# Side-chain swaps in a minibinder against a bacterial DUF7660 domain-containing protein

The target was a bacterial DUF7660 domain-containing protein.

Target sequence: MDLHEQLAEVMDATTFLAFVHALAADKRANNAWENTNVEAFLDAAIAWAEVSEFGIRQGLSPSNPWAQFATFLYCGKIYE

Starting binder: SKEKAQEKFDKFFREYKKSQGGLSEEEREFNFKVLLKFDKILKKLDLEEEYGDKLIEKAKELMKDKKEAEEFFKKLNEVPEDERKEKLKELLQ

The two are predicted to dock like this:
């Protein structure tokens, strides 16, 4: 199951951790990341959260904060 | 108004997320990056309402061609921030 499929399934701590395991494995596999150090990763995730109302403007629901947190971490990889 | 342009793009973004079937992981990731970059453009630049539709159409075009997308954002980022609004309008023509 790829990262986007696992991200779409995030709804609780169990599915969140499964996603984060996949995200960590993605980094170990040397796949291209926009943000390659901890500071850049955190800055990107924070910037995304601040401008998107933690993803609500982009279709996330505050009734599923686990999906918001998972998308936050994914944006740490890809947000620039 | 810029709020109306942003509202149109937000709706497009939400509808796009619902329709990602049949795309590879790389395609879904790339398309998400394009959408995030256009969202940032809308938030940083004070664009007239008519540009909401123009940005949506450009985003659809760029999601079909990764090389074109990379060139588009390269050209936009090459100019100083205070020139980016006019550069963007030029690129959208």

All structures and binding outcomes below are computed predictions, and none was measured.

## Helices 1 and 2 along the target surface

Trial 1 made Asp10Glu/Glu29Leu in the binder. Asp10, in helix 1, had formed a salt bridge with target Arg57, while Glu29, in helix 2, had bridged to target Lys77, hydrogen-bonded to Tyr74 and touched Ile78. Computed binding went down. Glu10 kept its bridge, but Leu29 retained only the Ile78 contact, making its lost polar bonds a plausible cause.

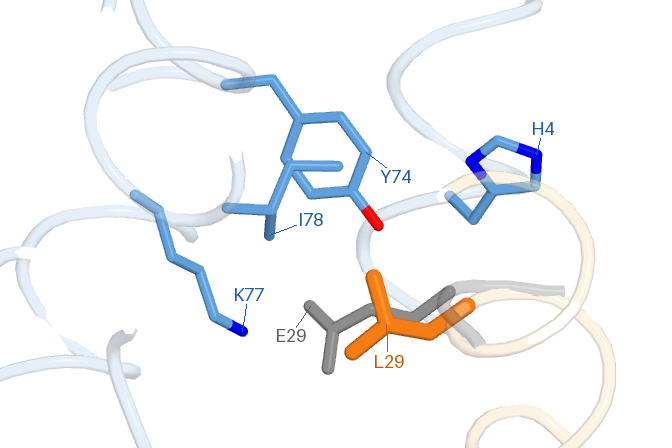
Glu29Leu near target Tyr74, Lys77 and Ile78, with the old side chain gray, the new one orange and target residues blue. Only one of the repeated predictions is pictured each time, with dashes for its possible hydrogen bonds; the discussion ignores those that don't recur across predictions.

Trial 2 combined Glu25Pro/Leu36Lys in helix 2. Glu25 had hydrogen-bonded to the target backbone at Leu3 and His4, and Leu36 had rested against target Ile78 and Tyr79. The pair scored far below the starting design, and no reliable complex was predicted. Proline cannot make those side-chain bonds and lysine brings charge to a nonpolar patch, so either could have been responsible.

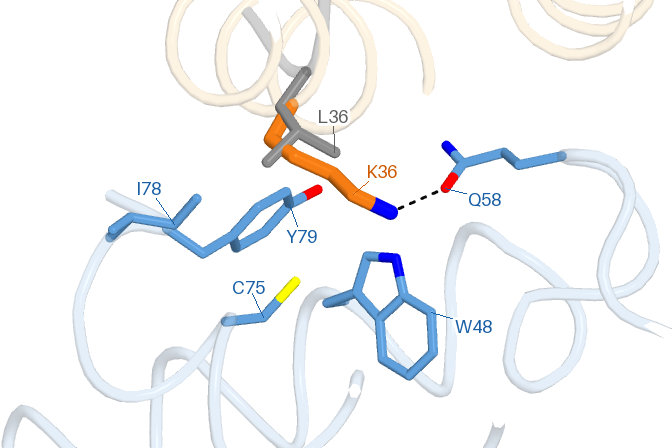
Leu36Lys beside target Trp48, Ile78 and Tyr79.

Trial 3 tested Gln6Glu/Arg14Tyr in helix 1. Gln6 had grazed target Arg57, while Arg14 had hydrogen-bonded to that residue's backbone and touched target Gln58 and Gly59. Computed binding fell. Glu6 gained a salt bridge to Arg57, but Tyr14 touched only Gly59, and its losses may have outweighed that gain.

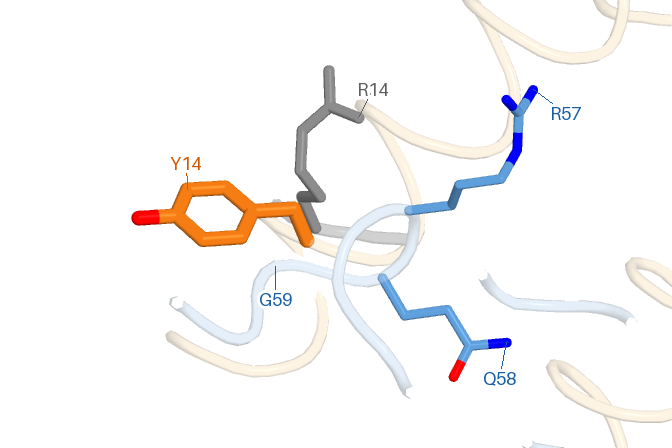
Arg14Tyr beside target Arg57, Gln58 and Gly59.

Trial 4 introduced Lys17Thr/Lys33Tyr. Lys17, in helix 1, had only brushed target Gln58 and Leu60, whereas Lys33, in helix 2, had bridged to target Glu34 and lain against Ile78. Computed binding dropped sharply. The binder could not be placed with confidence, leaving no contacts to interpret.

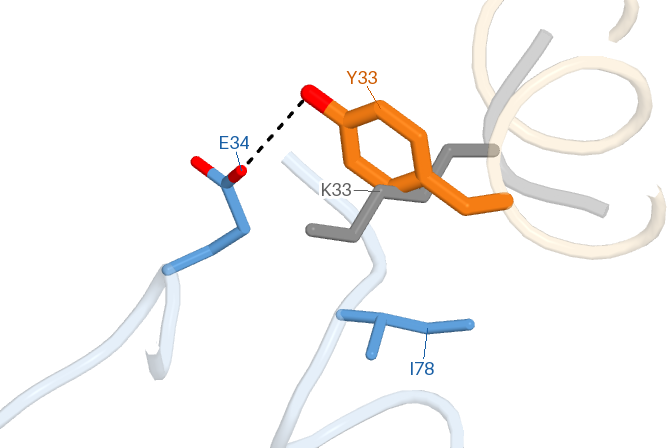
Lys33Tyr near target Glu34 and Ile78.

Trial 5 made Lys33Tyr alone, replacing the same partner of target Glu34 and Ile78. It too scored far below the start, with no dependable binding mode. This swap was therefore sufficient for the drop, probably because tyrosine cannot pair a charge with Glu34 as the flexible lysine did.

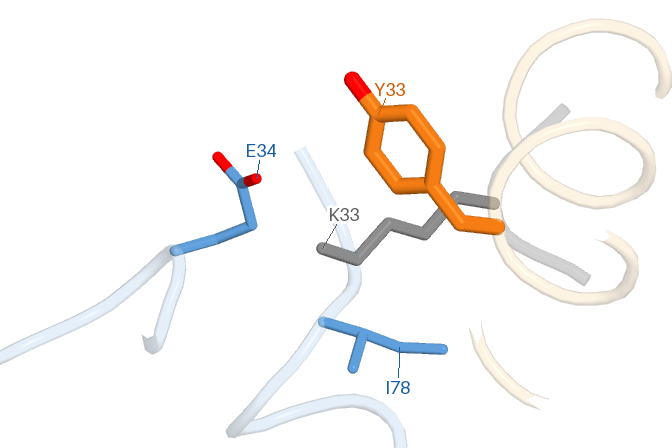
The single swap Lys33Tyr, with target Glu34 and Ile78.

Trial 6 paired Arg28Lys/Phe32Tyr in helix 2. Arg28 had bridged to target Asp2 and Glu5 and touched His4, and Phe32 had contacted target His4, Tyr74, Cys75 and Ile78. Computed binding went up, and both swaps were carried forward. Lys28 kept the arginine's contacts, while Tyr32 touched only Tyr74 and Ile78. Elsewhere, binder Asp39 gained bonds to target Arg57 and Gln58, suggesting a small shift in fit, though neither swap could be credited alone.

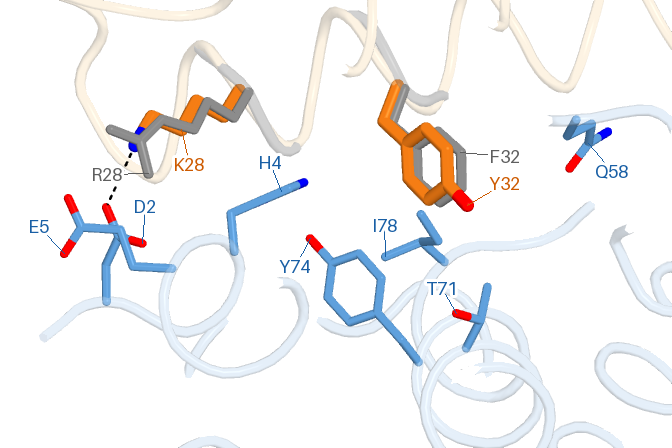
Arg28Lys/Phe32Tyr among target Asp2, His4, Glu5, Tyr74 and Ile78.

Trial 7 tried Glu29Asp/Lys40Arg in helix 2. Glu29 had contacted target Lys77 and Ile78, while Lys40 had lain against target Tyr79 and Glu80 and hydrogen-bonded to the Glu80 backbone. The result scored below the best design so far. Asp29 kept the Lys77 bridge and bonded to target His4 and Tyr74 but left Ile78, and Arg40 kept the backbone bond but stopped packing against Glu80. Binder Asp10, Arg14 and Lys28 each lost a bond, so the altered side chains may have disturbed the wider fit.

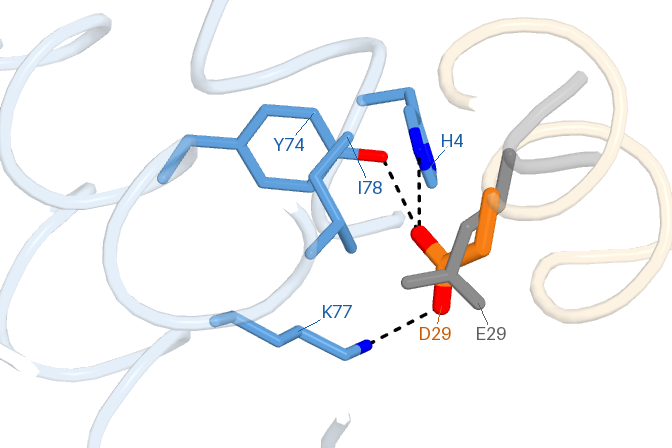
Glu29Asp near target His4, Tyr74, Lys77 and Ile78.

Trial 8 made Lys17Ser in helix 1, where the lysine now hydrogen-bonded to the backbone of target Gln58. Computed binding declined. Ser17 hardly reached Gln58 and was presumably too short to make the bond.

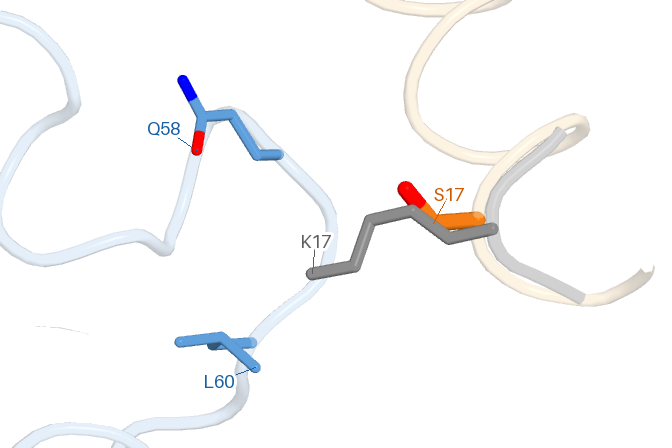
Lys17Ser near target Gln58 and Leu60.

## Contacts around the target's Gln58, Tyr79 and N-terminus

Trial 9 combined Phe13Tyr in helix 1 with Leu36Met in helix 2. Phe13 had rested on target Gln58, and Leu36 on target Ile78 and Tyr79. This variant scored far below the best design so far. Tyr13 still met Gln58, while Met36 exchanged Ile78 for target Trp48 and Cys75, and binder Arg14 lost its backbone bond. These changes did not clearly explain so large a drop.

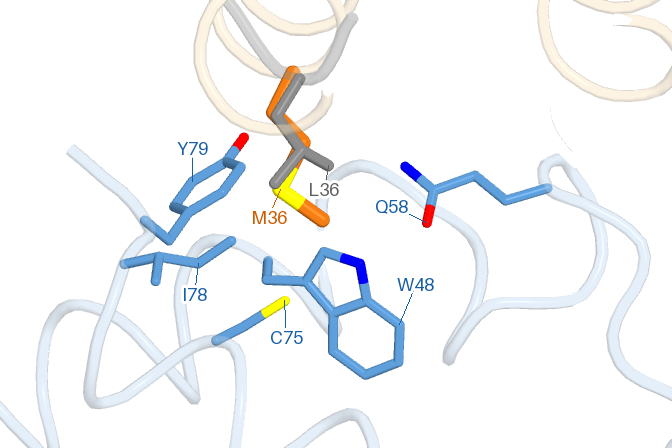
Leu36Met among target Trp48, Cys75, Ile78 and Tyr79.

Trial 10 changed only that neighbor of target Ile78 and Tyr79, with Leu36Phe. Computed binding went down. Phe36 kept both contacts and added target Trp48 and Cys75, but binder Lys28 lost its bridge to target Glu5 and binder Tyr32 left target Tyr74. The larger ring may have pushed helix 2 out of position despite touching more of the target.

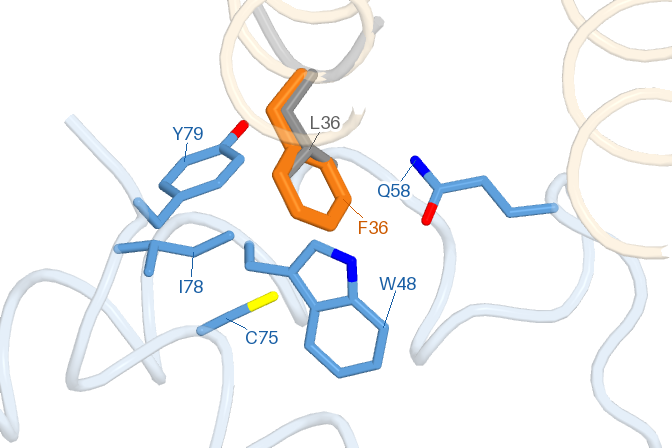
Leu36Phe among target Trp48, Cys75, Ile78 and Tyr79.

Trial 11 tested Lys28Glu/Asp39Thr in helix 2. Lys28 had bridged to target Asp2 and Glu5, and Asp39 had bridged to target Arg57 and hydrogen-bonded to Gln58. The pair lowered computed binding. Glu28 merely grazed target His4, and Thr39 grazed Gln58. The lost salt bridges, and a negative charge facing acidic residues, were likely causes.

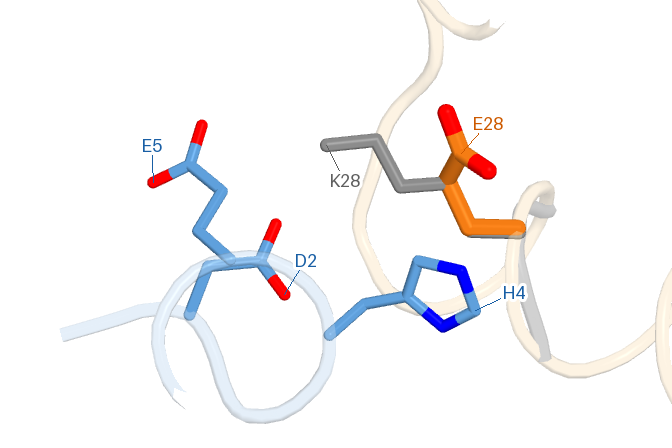
Lys28Glu near target Asp2, His4 and Glu5.

Trial 12 made Phe13Ala/Lys40Arg, replacing the ring on target Gln58 and the lysine against target Tyr79 and Glu80. It scored below the best design so far. Ala13 scarcely touched Gln58, Arg40 again kept the backbone bond without packing against Glu80, and binder Lys17 lost its hydrogen bond. Looser packing at either site could account for the decline.

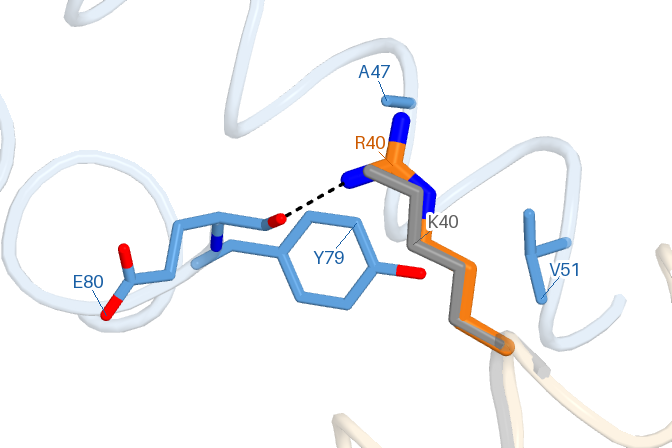
Lys40Arg near target Val51, Tyr79 and Glu80.

## The Val51 patch and other sites along the helices

Trial 13 introduced Lys43Tyr in helix 2. Lys43 had touched target Val51, with its positive charge close to that of target Arg57. Computed binding rose, and the swap was kept. Tyr43 still lay on Val51, while binder Gln6 and Asp10 now packed against Arg57. Replacing a repelling charge with a neutral ring probably suited both target residues.

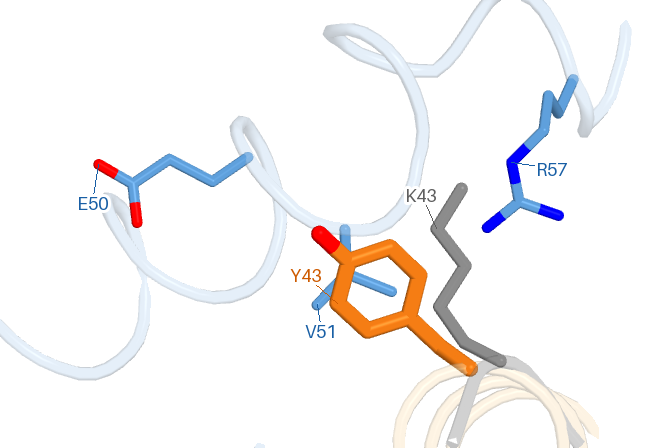
Lys43Tyr beside target Glu50, Val51 and Arg57.

Trial 14 took the hydroxyl off that ring on target Val51, with Tyr43Phe. Computed binding was essentially unchanged, and tyrosine stayed. Phe43 made the same contact, suggesting that the hydroxyl contributed little.

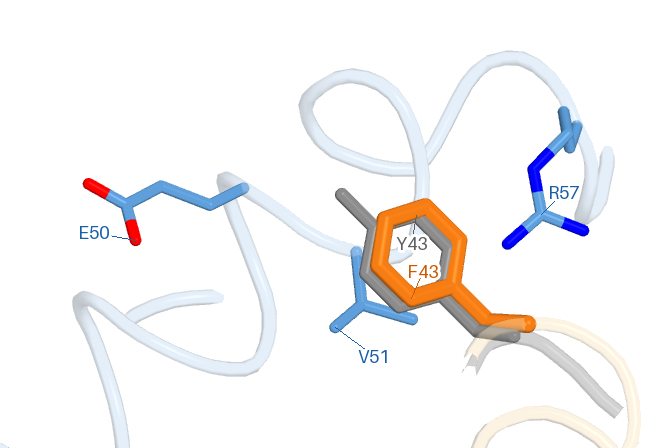
Tyr43Phe beside target Glu50, Val51 and Arg57.

Trial 15 combined Lys40Trp/Tyr43Leu, changing the partners of target Tyr79 and Glu80 and of target Val51, respectively. Computed binding fell steeply. Both new residues packed on the same partners, but Trp40 lacked the bond to the Glu80 backbone, and binder Asp10, Lys17 and Glu25 each lost a bond. The bulky tryptophan may have shifted the binder, although the leucine's share was unknown.

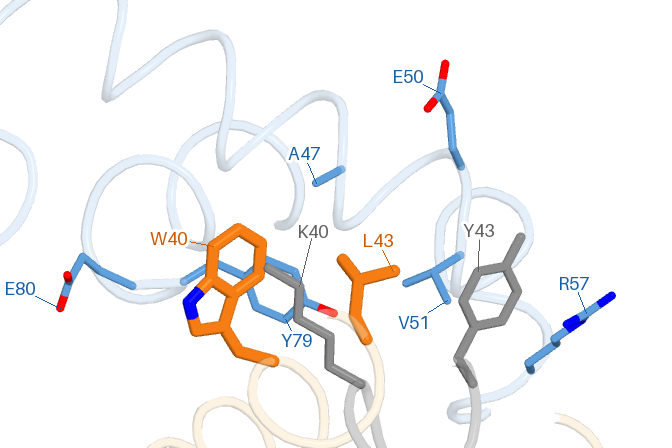
Lys40Trp/Tyr43Leu near target Val51, Arg57, Tyr79 and Glu80.

Trial 16 made Lys4Glu in helix 1, where the lysine had no persistent target contact. It scored level with the best design so far and was not adopted. Glu4 also stayed clear of the target, which probably explains why reversing the charge mattered little.

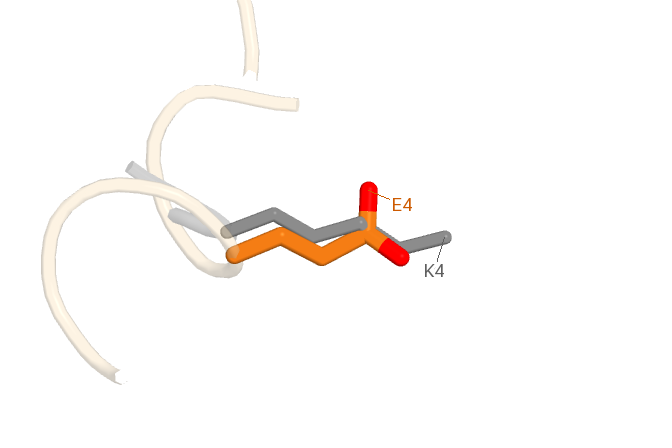
Lys4Glu, with no target residue close enough to be drawn.

Trial 17 tested Tyr32Gln in helix 2, replacing a ring that lay against target Tyr74 and Ile78. Computed binding held steady, and Tyr32 was retained. Gln32 kept the Ile78 contact and hydrogen-bonded to target His4, while binder Glu29 bonded to Tyr74. These bonds may have offset the lost ring packing.

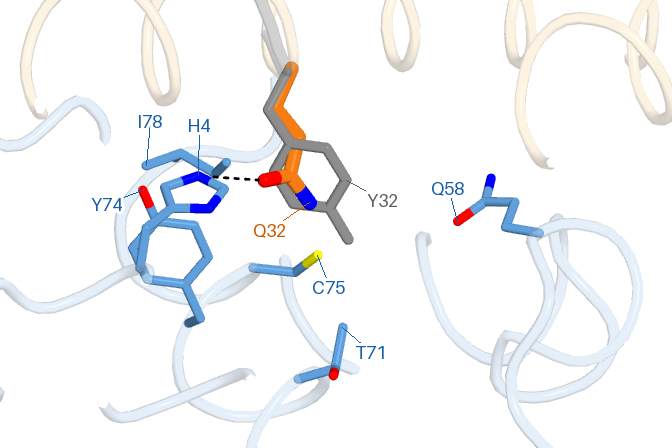
Tyr32Gln among target His4, Tyr74 and Ile78.

Trial 18 paired Glu29Met/Lys40Tyr. Glu29 had bridged to target Lys77 and touched Ile78, and Lys40 had engaged target Tyr79 and Glu80. The variant scored far below the best design so far. Met29 made only glancing contacts, and Tyr40 lay against target Val51 instead. Losing both polar anchors near the target's C-terminus was the likely cause.

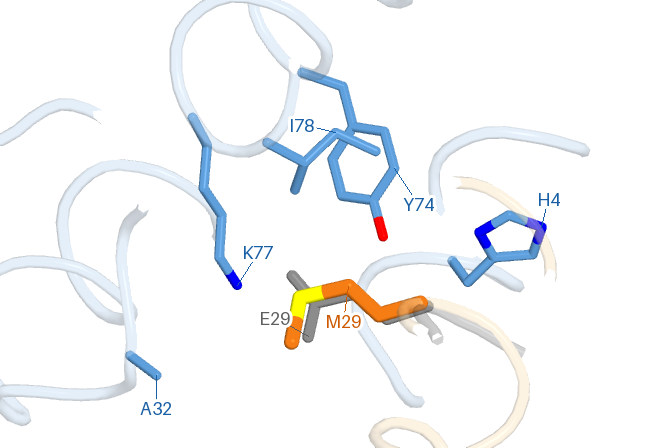
Glu29Met near target Tyr74, Lys77 and Ile78.

## What the predictions favor

The best design overall came from trial 13 and carried Arg28Lys/Phe32Tyr/Lys43Tyr. It scored far above the start in computed binding, with a confidently predicted interface.

Final binder: SKEKAQEKFDKFFREYKKSQGGLSEEEKEFNYKVLLKFDKILYKLDLEEEYGDKLIEKAKELMKDKKEAEEFFKKLNEVPEDERKEKLKELLQ

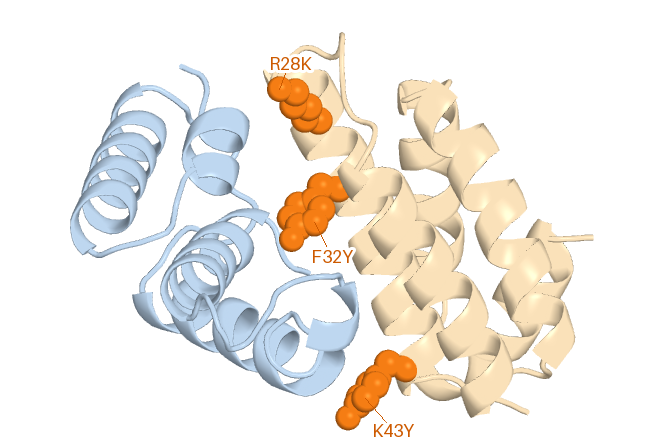
The final complex, with the target pale blue, the binder pale orange and the side chains that differ from the start as orange spheres.

On binder helix 2, the predictions favored complementary charges: Lys33 against target Glu34, a positive residue at 28 near target Asp2, Glu29 against target Lys77, and Asp39 against target Arg57. They also favored Lys40 at the target's Glu80 backbone and Glu25 at its Leu3 backbone. Of these, only Lys33 was tested by a single swap.

The nonpolar contacts suited leucine at binder position 36, against target Ile78 and Tyr79, and a neutral aromatic ring at 43, against target Val51. Position 32 accepted tyrosine or glutamine. On helix 1, the favored set around target Arg57 and Gln58 was Asp10, Phe13, Arg14 and the long Lys17, while position 4 tolerated either charge.

The predictions argued against tyrosine at binder position 33, a larger ring in place of Leu36, a short side chain at 17, and a positive charge at 43 beside target Arg57. Every variant that replaced Glu29 or Lys40 also scored lower, though always with a second swap present.